Biochemist: The target is an endonuclease/exonuclease/phosphatase domain-containing protein from the spider Araneus ventricosus.

Its sequence is: MALKIVSWNCHGLQTQKEDIESIINKFQPICLGLQETYLKPHLSAKFKNYITQRNDFQHGSRASGGVACLTSWQMPSKPILLNTQLQADAIQIQLGSRITVCYLYLPPRDHIEQRHLDELIRQLPSPFFLQGDLNGHNSLG

All substitutions are in a nanobody, which starts as: QVQLQESGGGLVQAGGSLRLSCAVSGILVSKNIMYWYRQAPGKQRELVAIILRKGFTVYADSAKGRFTISRDNTKNTVYLQMDNLKPEDTAVYYCNAFVDGRDYWGQGTQVTVSS

Backbone model:
């Protein structure tokens, strides 16, 4: 019954918004990571009682990939500012103890270098968890 | 009034297959998220599969690659196809809907997998 920290590749946030709201209502997650949000920069991604942190990606004029982190507004939390080209969001939450959660999306056709992953991990305060859709890029610790 | 009724459980040998059905009334399976759960003896009830309103599916790690959730909108029925069954899949399987802040459950159907 511990669906407090959840990750979901939603295949389009706006298309799936009603279902995302229903999942939130049923499971009441503390933190919900979404991958493949496909948000253009000016589109809204607001959810009642949740704070949205997002990182949008584009190829030309089209949305491409994207990640978001929805955190319950009642949970003491602090966004972690990441300096990375990876599709990632990170947040520090107080869940019994202080924990960092990083949601990561690794597109299946992208070449991912270990040094870029190492640089991301170095930015995450300990203790931390990595979650998300890694599409077979299995070298993360 | 939302009602869910599971069927299709039974005894099956390891490596075999079963298809569970959930007959639904009071709501449309095409317009609601539908869930399958299971509960093994002495364990907490656990999520197995989800089918979203748009037809996307989500699976627990234990079910991926072996189980398929689906629906028939004309019969208002949700299915769970279970292939390559293992003894650890032995459990009571429940259909579930969450509507207007409430969970609705069926009575469950027993699946027993022998070696």
């Amino acid at each position: 019954m511990a669906l407090k920290i959840v990750s979901w590749n939603c295949h389009g946030l706006q298309t799936q918004k009603e279902d995302i709201e229903s999942i939130i209502n049923k499971f009441q997650p503390i933190c919900l990571g979404l991958q493949e949000t496909y948000l253009k920069p000016h589109l809204s991604a607001k959810f009642k009682n949740y704070i949205t942190q997002r990182n949008d990606f584009q190829h030309g004029s089209r949305a491409s990939g994207g990640v978001a982190c929805l955190t319950s507004w009642q949970m003491p939390s602090k966004p972690i500012l990441l300096n990375t080209q990876l599709q990632a969001d990170a947040i520090q939450i107080q869940l019994g103890s202080r924990i960092t959660v990083c949601y990561l999306y690794l597109p299946p056709r992208d070449h991912i270098e270990q040094r870029h992953l190492d640089e991301l991990i170095r930015q995450l305060p300990s203790p931390f968890f990595l979650q998300g859709d890694l599409n077979g890029h299995n070298s993360l610790g | 009034q939302v009602q869910l009724q599971e069927s299709g459980g039974g005894l099956v040998q390891a490596g075999g297959s079963l298809r569970l059905s959930c007959a639904v009334s009071g709501i449309l399976v095409s317009k609601n998220i539908m869930y399958w759960y299971r509960q093994a003896p002495g364990k907490q009830r656990e999520l197995v599969a989800i089918i979203l309103r748009k037809g996307f599916t989500v699976y627990a790690d234990s079910a991926k690659g072996r189980f398929t959730i689906s629906r028939d909108n004309t019969k208002n029925t949700v299915y769970l196809q279970m292939d390559n069954l293992k003894p650890e899949d032995t459990a009571v399987y429940y259909c579930n809907a969450f509507v207007d802040g409430r969970d609705y459950w069926g009575q469950g159907t027993q699946v027993t997998v022998s070696s």

Where is the site?

Structural biologist: It centers on a helical stretch of the target, T15 to F27, and a neighboring strand carrying W8 and N9. The structures are modeled, so every effect on binding is a prediction rather than a measurement.

Biochemist: The starting design is our incumbent, the best so far. Its F98, in CDR3, rests against target N25 and K26. Is F98->L an upgrade?

Structural biologist: No, a large predicted downgrade. No reliable pose emerges, perhaps because leucine lacks a flat ring to lay along the lysine.

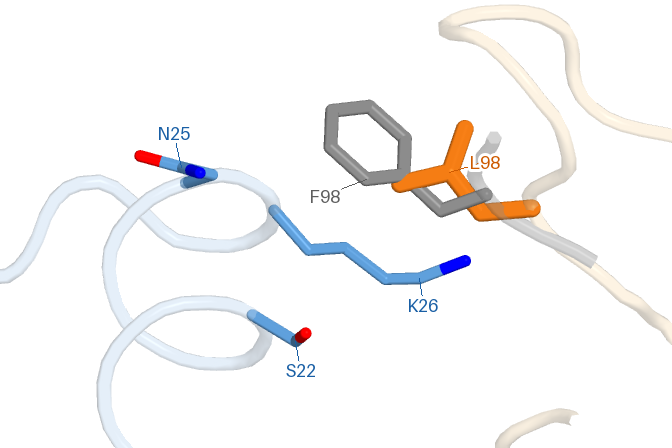
F98->L is shown with the old side chain gray, the new one orange, and target S22, N25 and K26 blue. These views use one predicted model apiece and draw its polar contacts as dashes; some don't hold up in repeat predictions, and the text doesn't count them.

Biochemist: D103 in CDR3 forms a salt bridge with target K26. Could D103->Y cost the binder some grip?

Structural biologist: Yes, the predicted grip loosens sharply. Placement becomes uncertain, probably because neutral tyrosine cannot balance the lysine's charge.

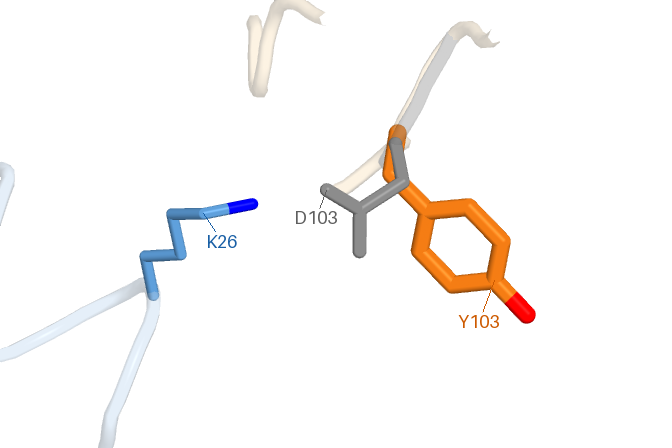
D103->Y is overlaid on the incumbent's pose beside target K26.

Biochemist: R53 in CDR2 forms salt bridges with target E18 and D19, and hydrogen-bonds to S22 and, through backbone, D19. Does R53->F improve binding?

Structural biologist: No, predicted binding is far worse. The pose is unresolved; a nonpolar ring presumably suits this acidic patch poorly.

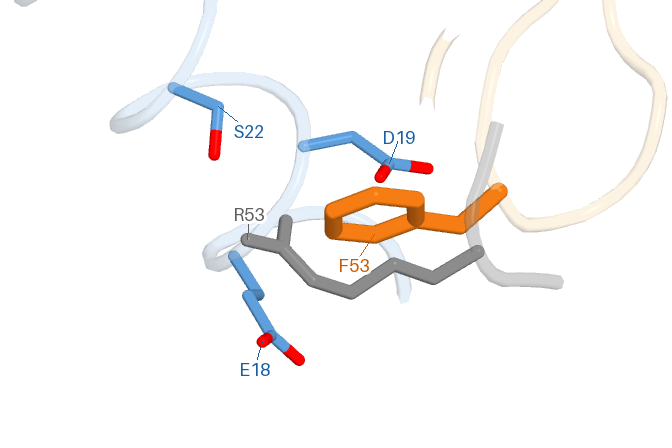
R53->F appears with target E18, D19 and S22.

Biochemist: Y35 in CDR1 lies against target K26 and F27. Is Y35->S an upgrade?

Structural biologist: No, a steep downgrade in the model. There is no dependable pose, and serine is probably too short to reach those partners.

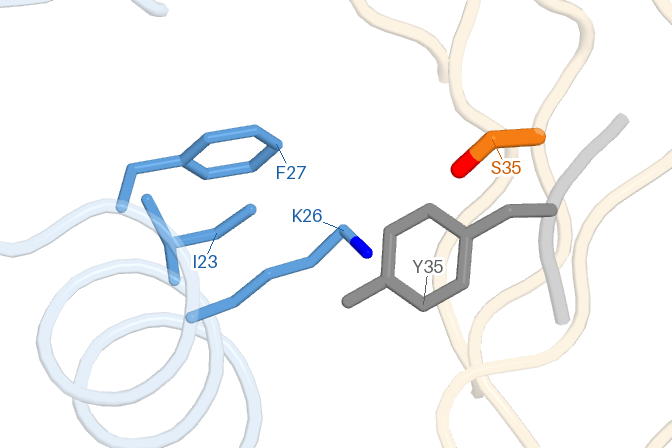
Y35->S is drawn with target I23, K26 and F27.

Biochemist: L52 in CDR2 touches target W8 and D19. Could L52->N loosen the grip?

Structural biologist: No, the predicted grip stays about as before. Asparagine hydrogen-bonds to target Q16 and D19, which may offset losing the W8 packing and binder R53's bond to target S22. Leucine stays.

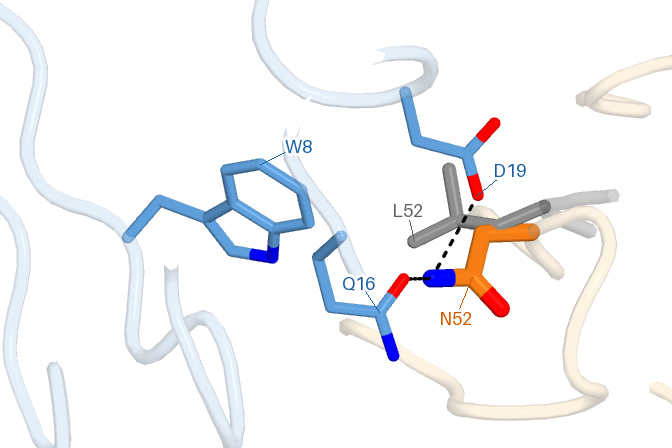
L52->N appears with target W8, Q16 and D19.

Biochemist: I33 in CDR1 sits against target D19 and I23. Does I33->S improve binding?

Structural biologist: No, it makes modeled binding much worse. The nanobody cannot be placed reliably, which suggests that hydrophobic bulk against the helix matters.

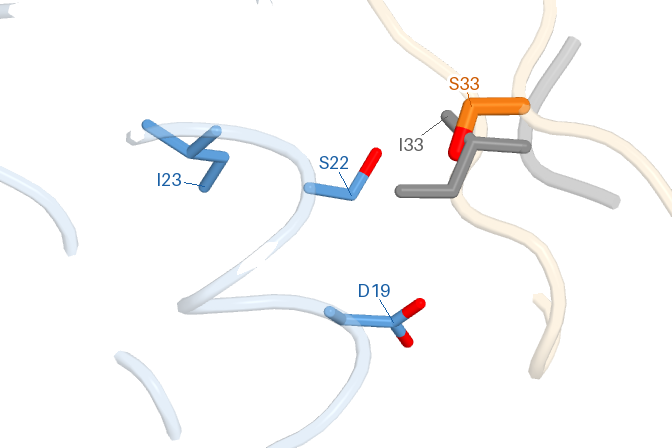
I33->S is shown with target D19, S22 and I23.

Biochemist: Back at binder Y35, beside target K26 and F27, is Y35->D an upgrade?

Structural biologist: No, a predicted downgrade. The pose is doubtful. A negative charge near the lysine might explain why aspartate costs less than serine, but it apparently cannot replace the ring.

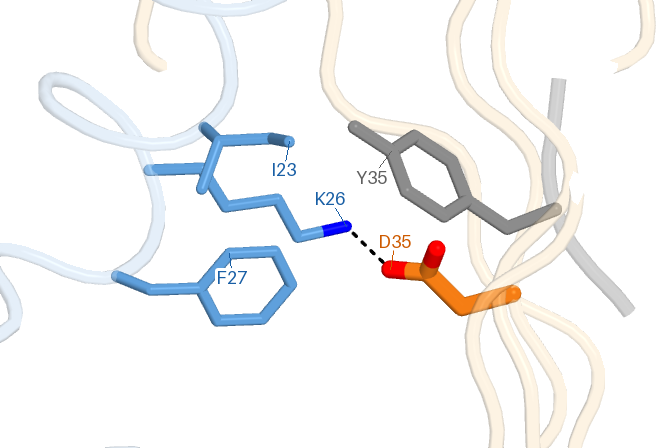
Y35->D appears with target I23, K26 and F27.

Biochemist: Could D103->W, at the salt bridge to target K26, cost some grip?

Structural biologist: Yes, a great deal, by prediction. No convincing pose remains. As with tyrosine, aromatic bulk seems a poor trade for the charge.

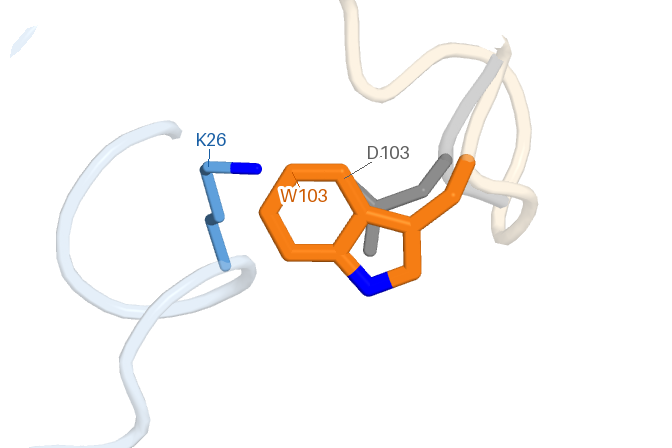
D103->W is overlaid on the incumbent's pose beside target K26.

Biochemist: Binder R53 pairs with target E18 and D19. Does R53->H improve binding?

Structural biologist: No, the prediction is roughly neutral, so arginine stays. Histidine gives up the salt bridges but touches and hydrogen-bonds to target D19. Set beside phenylalanine, this suggests that hydrogen bonding matters more here than a full charge.

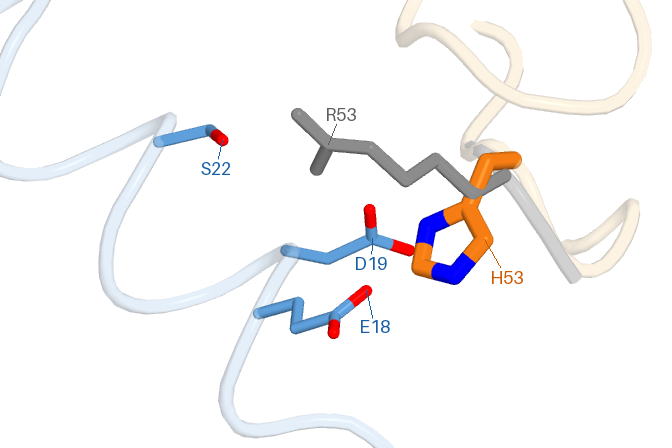
R53->H is drawn with target E18, D19 and S22.

Biochemist: V58 in CDR2 only grazes target W8. Is V58->I an upgrade?

Structural biologist: Yes, a predicted upgrade, and this design becomes the incumbent. Isoleucine settles against the tryptophan, its extra carbon probably closing a gap.

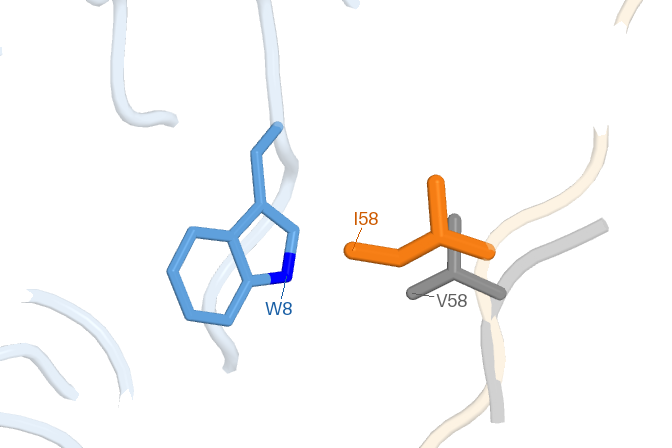
V58->I appears with target W8.

Biochemist: With binder I58 now against target W8, could I58->L weaken the grip?

Structural biologist: No, the modeled grip is much the same. Leucine also reaches the tryptophan, so either shape seems adequate, though binder I33 and F98 lose touch with target I23 and N25, respectively. Isoleucine is kept.

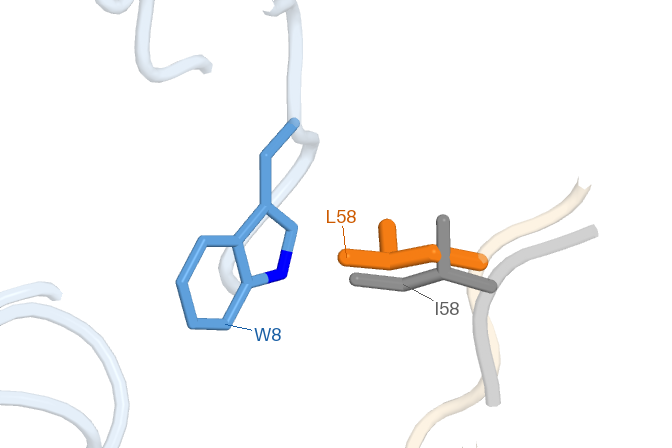
I58->L is shown with target W8.

Biochemist: Does Y35->K, replacing the ring against target K26 and F27, improve binding?

Structural biologist: No, computed binding is far worse. With no trustworthy pose, I can only infer lost packing and repulsion between the lysines.

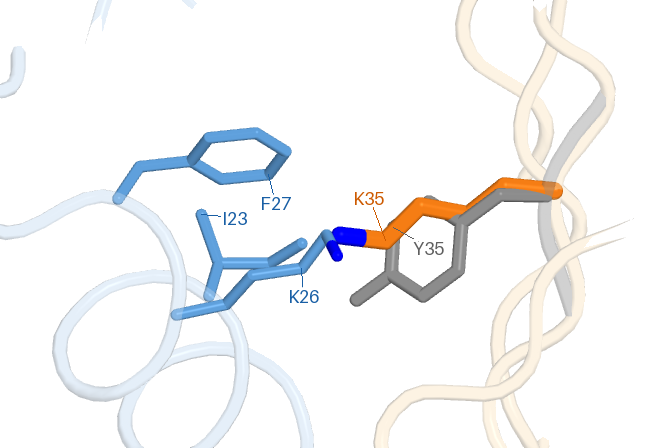
Y35->K is overlaid on the incumbent's pose with target I23, K26 and F27.

Biochemist: F56 in CDR2 leans on target H11 and Q16. Is F56->S an upgrade?

Structural biologist: Yes, a predicted upgrade, and it joins I58 in the incumbent. Serine hydrogen-bonds to the backbone of target N9. Binder L47 and I50 now meet target F27, and binder K54 gains a backbone hydrogen bond with target D19, while binder I33 and F98 release target I23 and N25. The smaller residue may let the nanobody reseat.

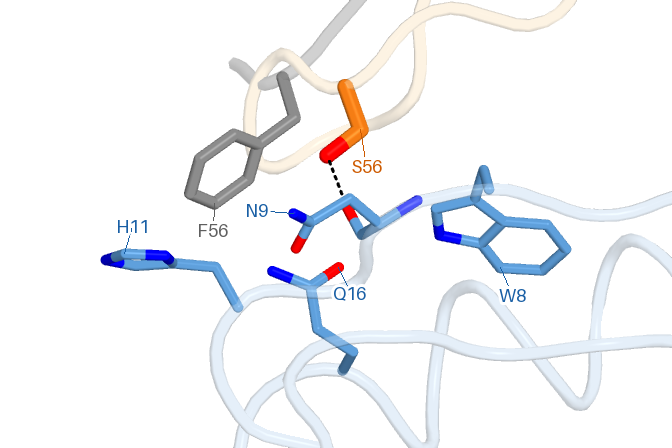
F56->S appears with target W8, N9, H11 and Q16.

Biochemist: Binder F98 still touches target K26. Could F98->Y cost some grip?

Structural biologist: No, the expected grip hardly changes. Tyrosine makes the same contact, so the ring seems to be what counts. Phenylalanine stays.

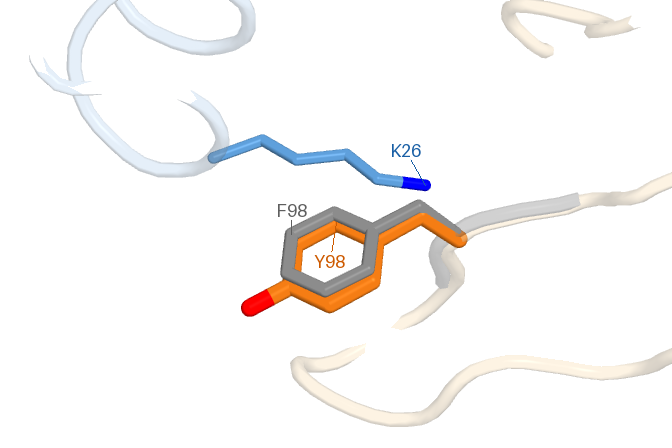
F98->Y is drawn with target K26.

Biochemist: Binder L52 now contacts target W8, D19 and I23. Does L52->W improve binding?

Structural biologist: No, predicted binding is much worse. The model finds no clear placement; tryptophan is probably too large for the space.

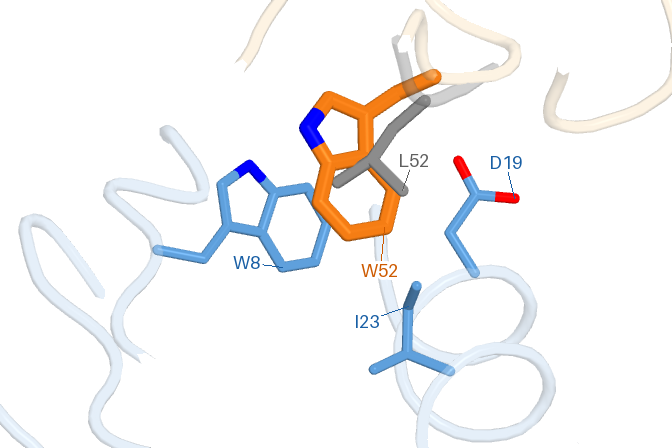
L52->W appears with target W8, D19 and I23.

Biochemist: G101 in CDR3 has no consistent target contact. Is G101->S an upgrade?

Structural biologist: No, more of a predicted sidegrade. Serine finds no lasting partner either, which likely explains it. Glycine remains.

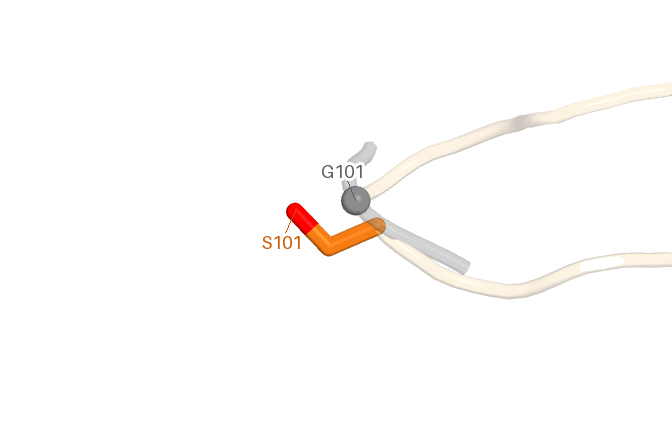
G101->S is shown with no target residue near enough to draw.

Biochemist: Binder S56 bonds to the backbone of target N9. Could S56->W loosen the grip?

Structural biologist: Yes, the modeled grip loosens. Tryptophan trades that bond for contact with target H11. Binder F98 regains target N25, but binder L47, I50 and K54 part from target L3, F27 and Q16, respectively. Bulk here seems to hinder seating.

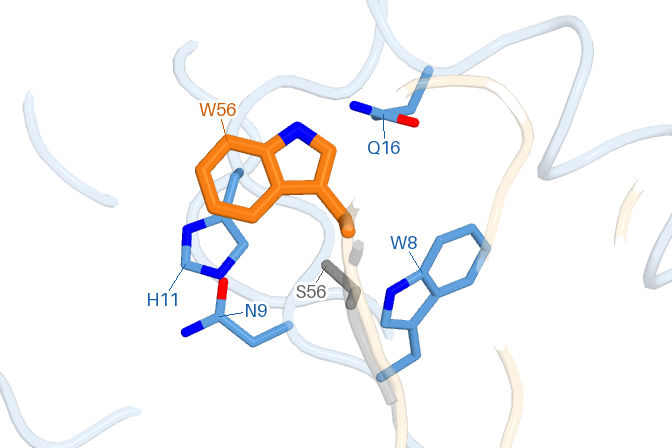
S56->W is drawn with target W8, N9, H11 and Q16.

Biochemist: Does L52->F, where leucine meets target W8, D19 and I23, improve binding?

Structural biologist: Yes, predicted binding improves, giving a new incumbent. Phenylalanine keeps those partners, plausibly filling a space that tryptophan overcrowds. Binder I33 and K54 pick up target I23 and T15, and binder S56 hydrogen-bonds to target W8. In exchange, binder L47 and I50 leave target F27, and binder R53 loses its bond to target S22.

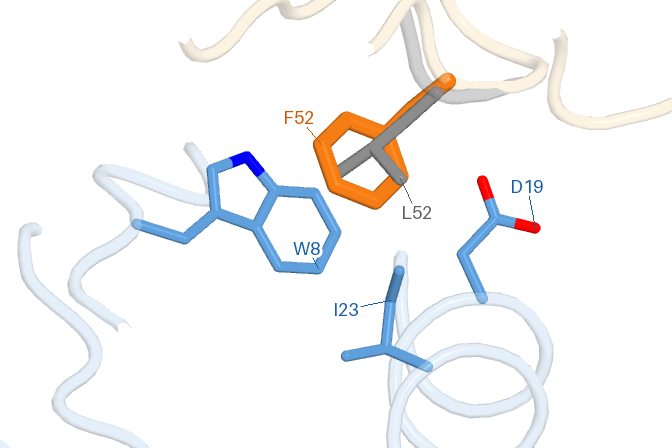
L52->F appears with target W8, D19 and I23.

Biochemist: Which design is best overall?

Structural biologist: The one carrying V58->I, F56->S and L52->F, all in CDR2. It is predicted to be far better than the start, with a confidently modeled interface.

Its sequence is: QVQLQESGGGLVQAGGSLRLSCAVSGILVSKNIMYWYRQAPGKQRELVAIIFRKGSTIYADSAKGRFTISRDNTKNTVYLQMDNLKPEDTAVYYCNAFVDGRDYWGQGTQVTVSS

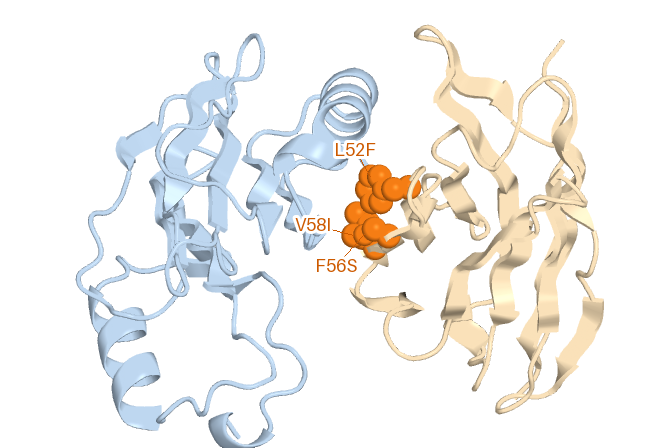
The final complex shows the target in pale blue and the nanobody in pale orange, with the substituted side chains as orange spheres.

Biochemist: So what does this target want from a binder?

Structural biologist: Around target K26, the predictions favor aromatic rings at binder positions 35 and 98 and a negative charge at 103; binder N96 adds a hydrogen bond, though no design tests it. Against target D19 and I23 they favor hydrophobic I33 on the binder, with arginine or histidine at 53 hydrogen-bonding to the aspartate. Around target W8, they favor a binder with phenylalanine at 52, small polar serine at 56, and isoleucine or leucine at 58.

They argue against tryptophan at binder 52 or 56, phenylalanine at 53, serine at 33, aromatics at 103, and removing the ring at 35 or 98.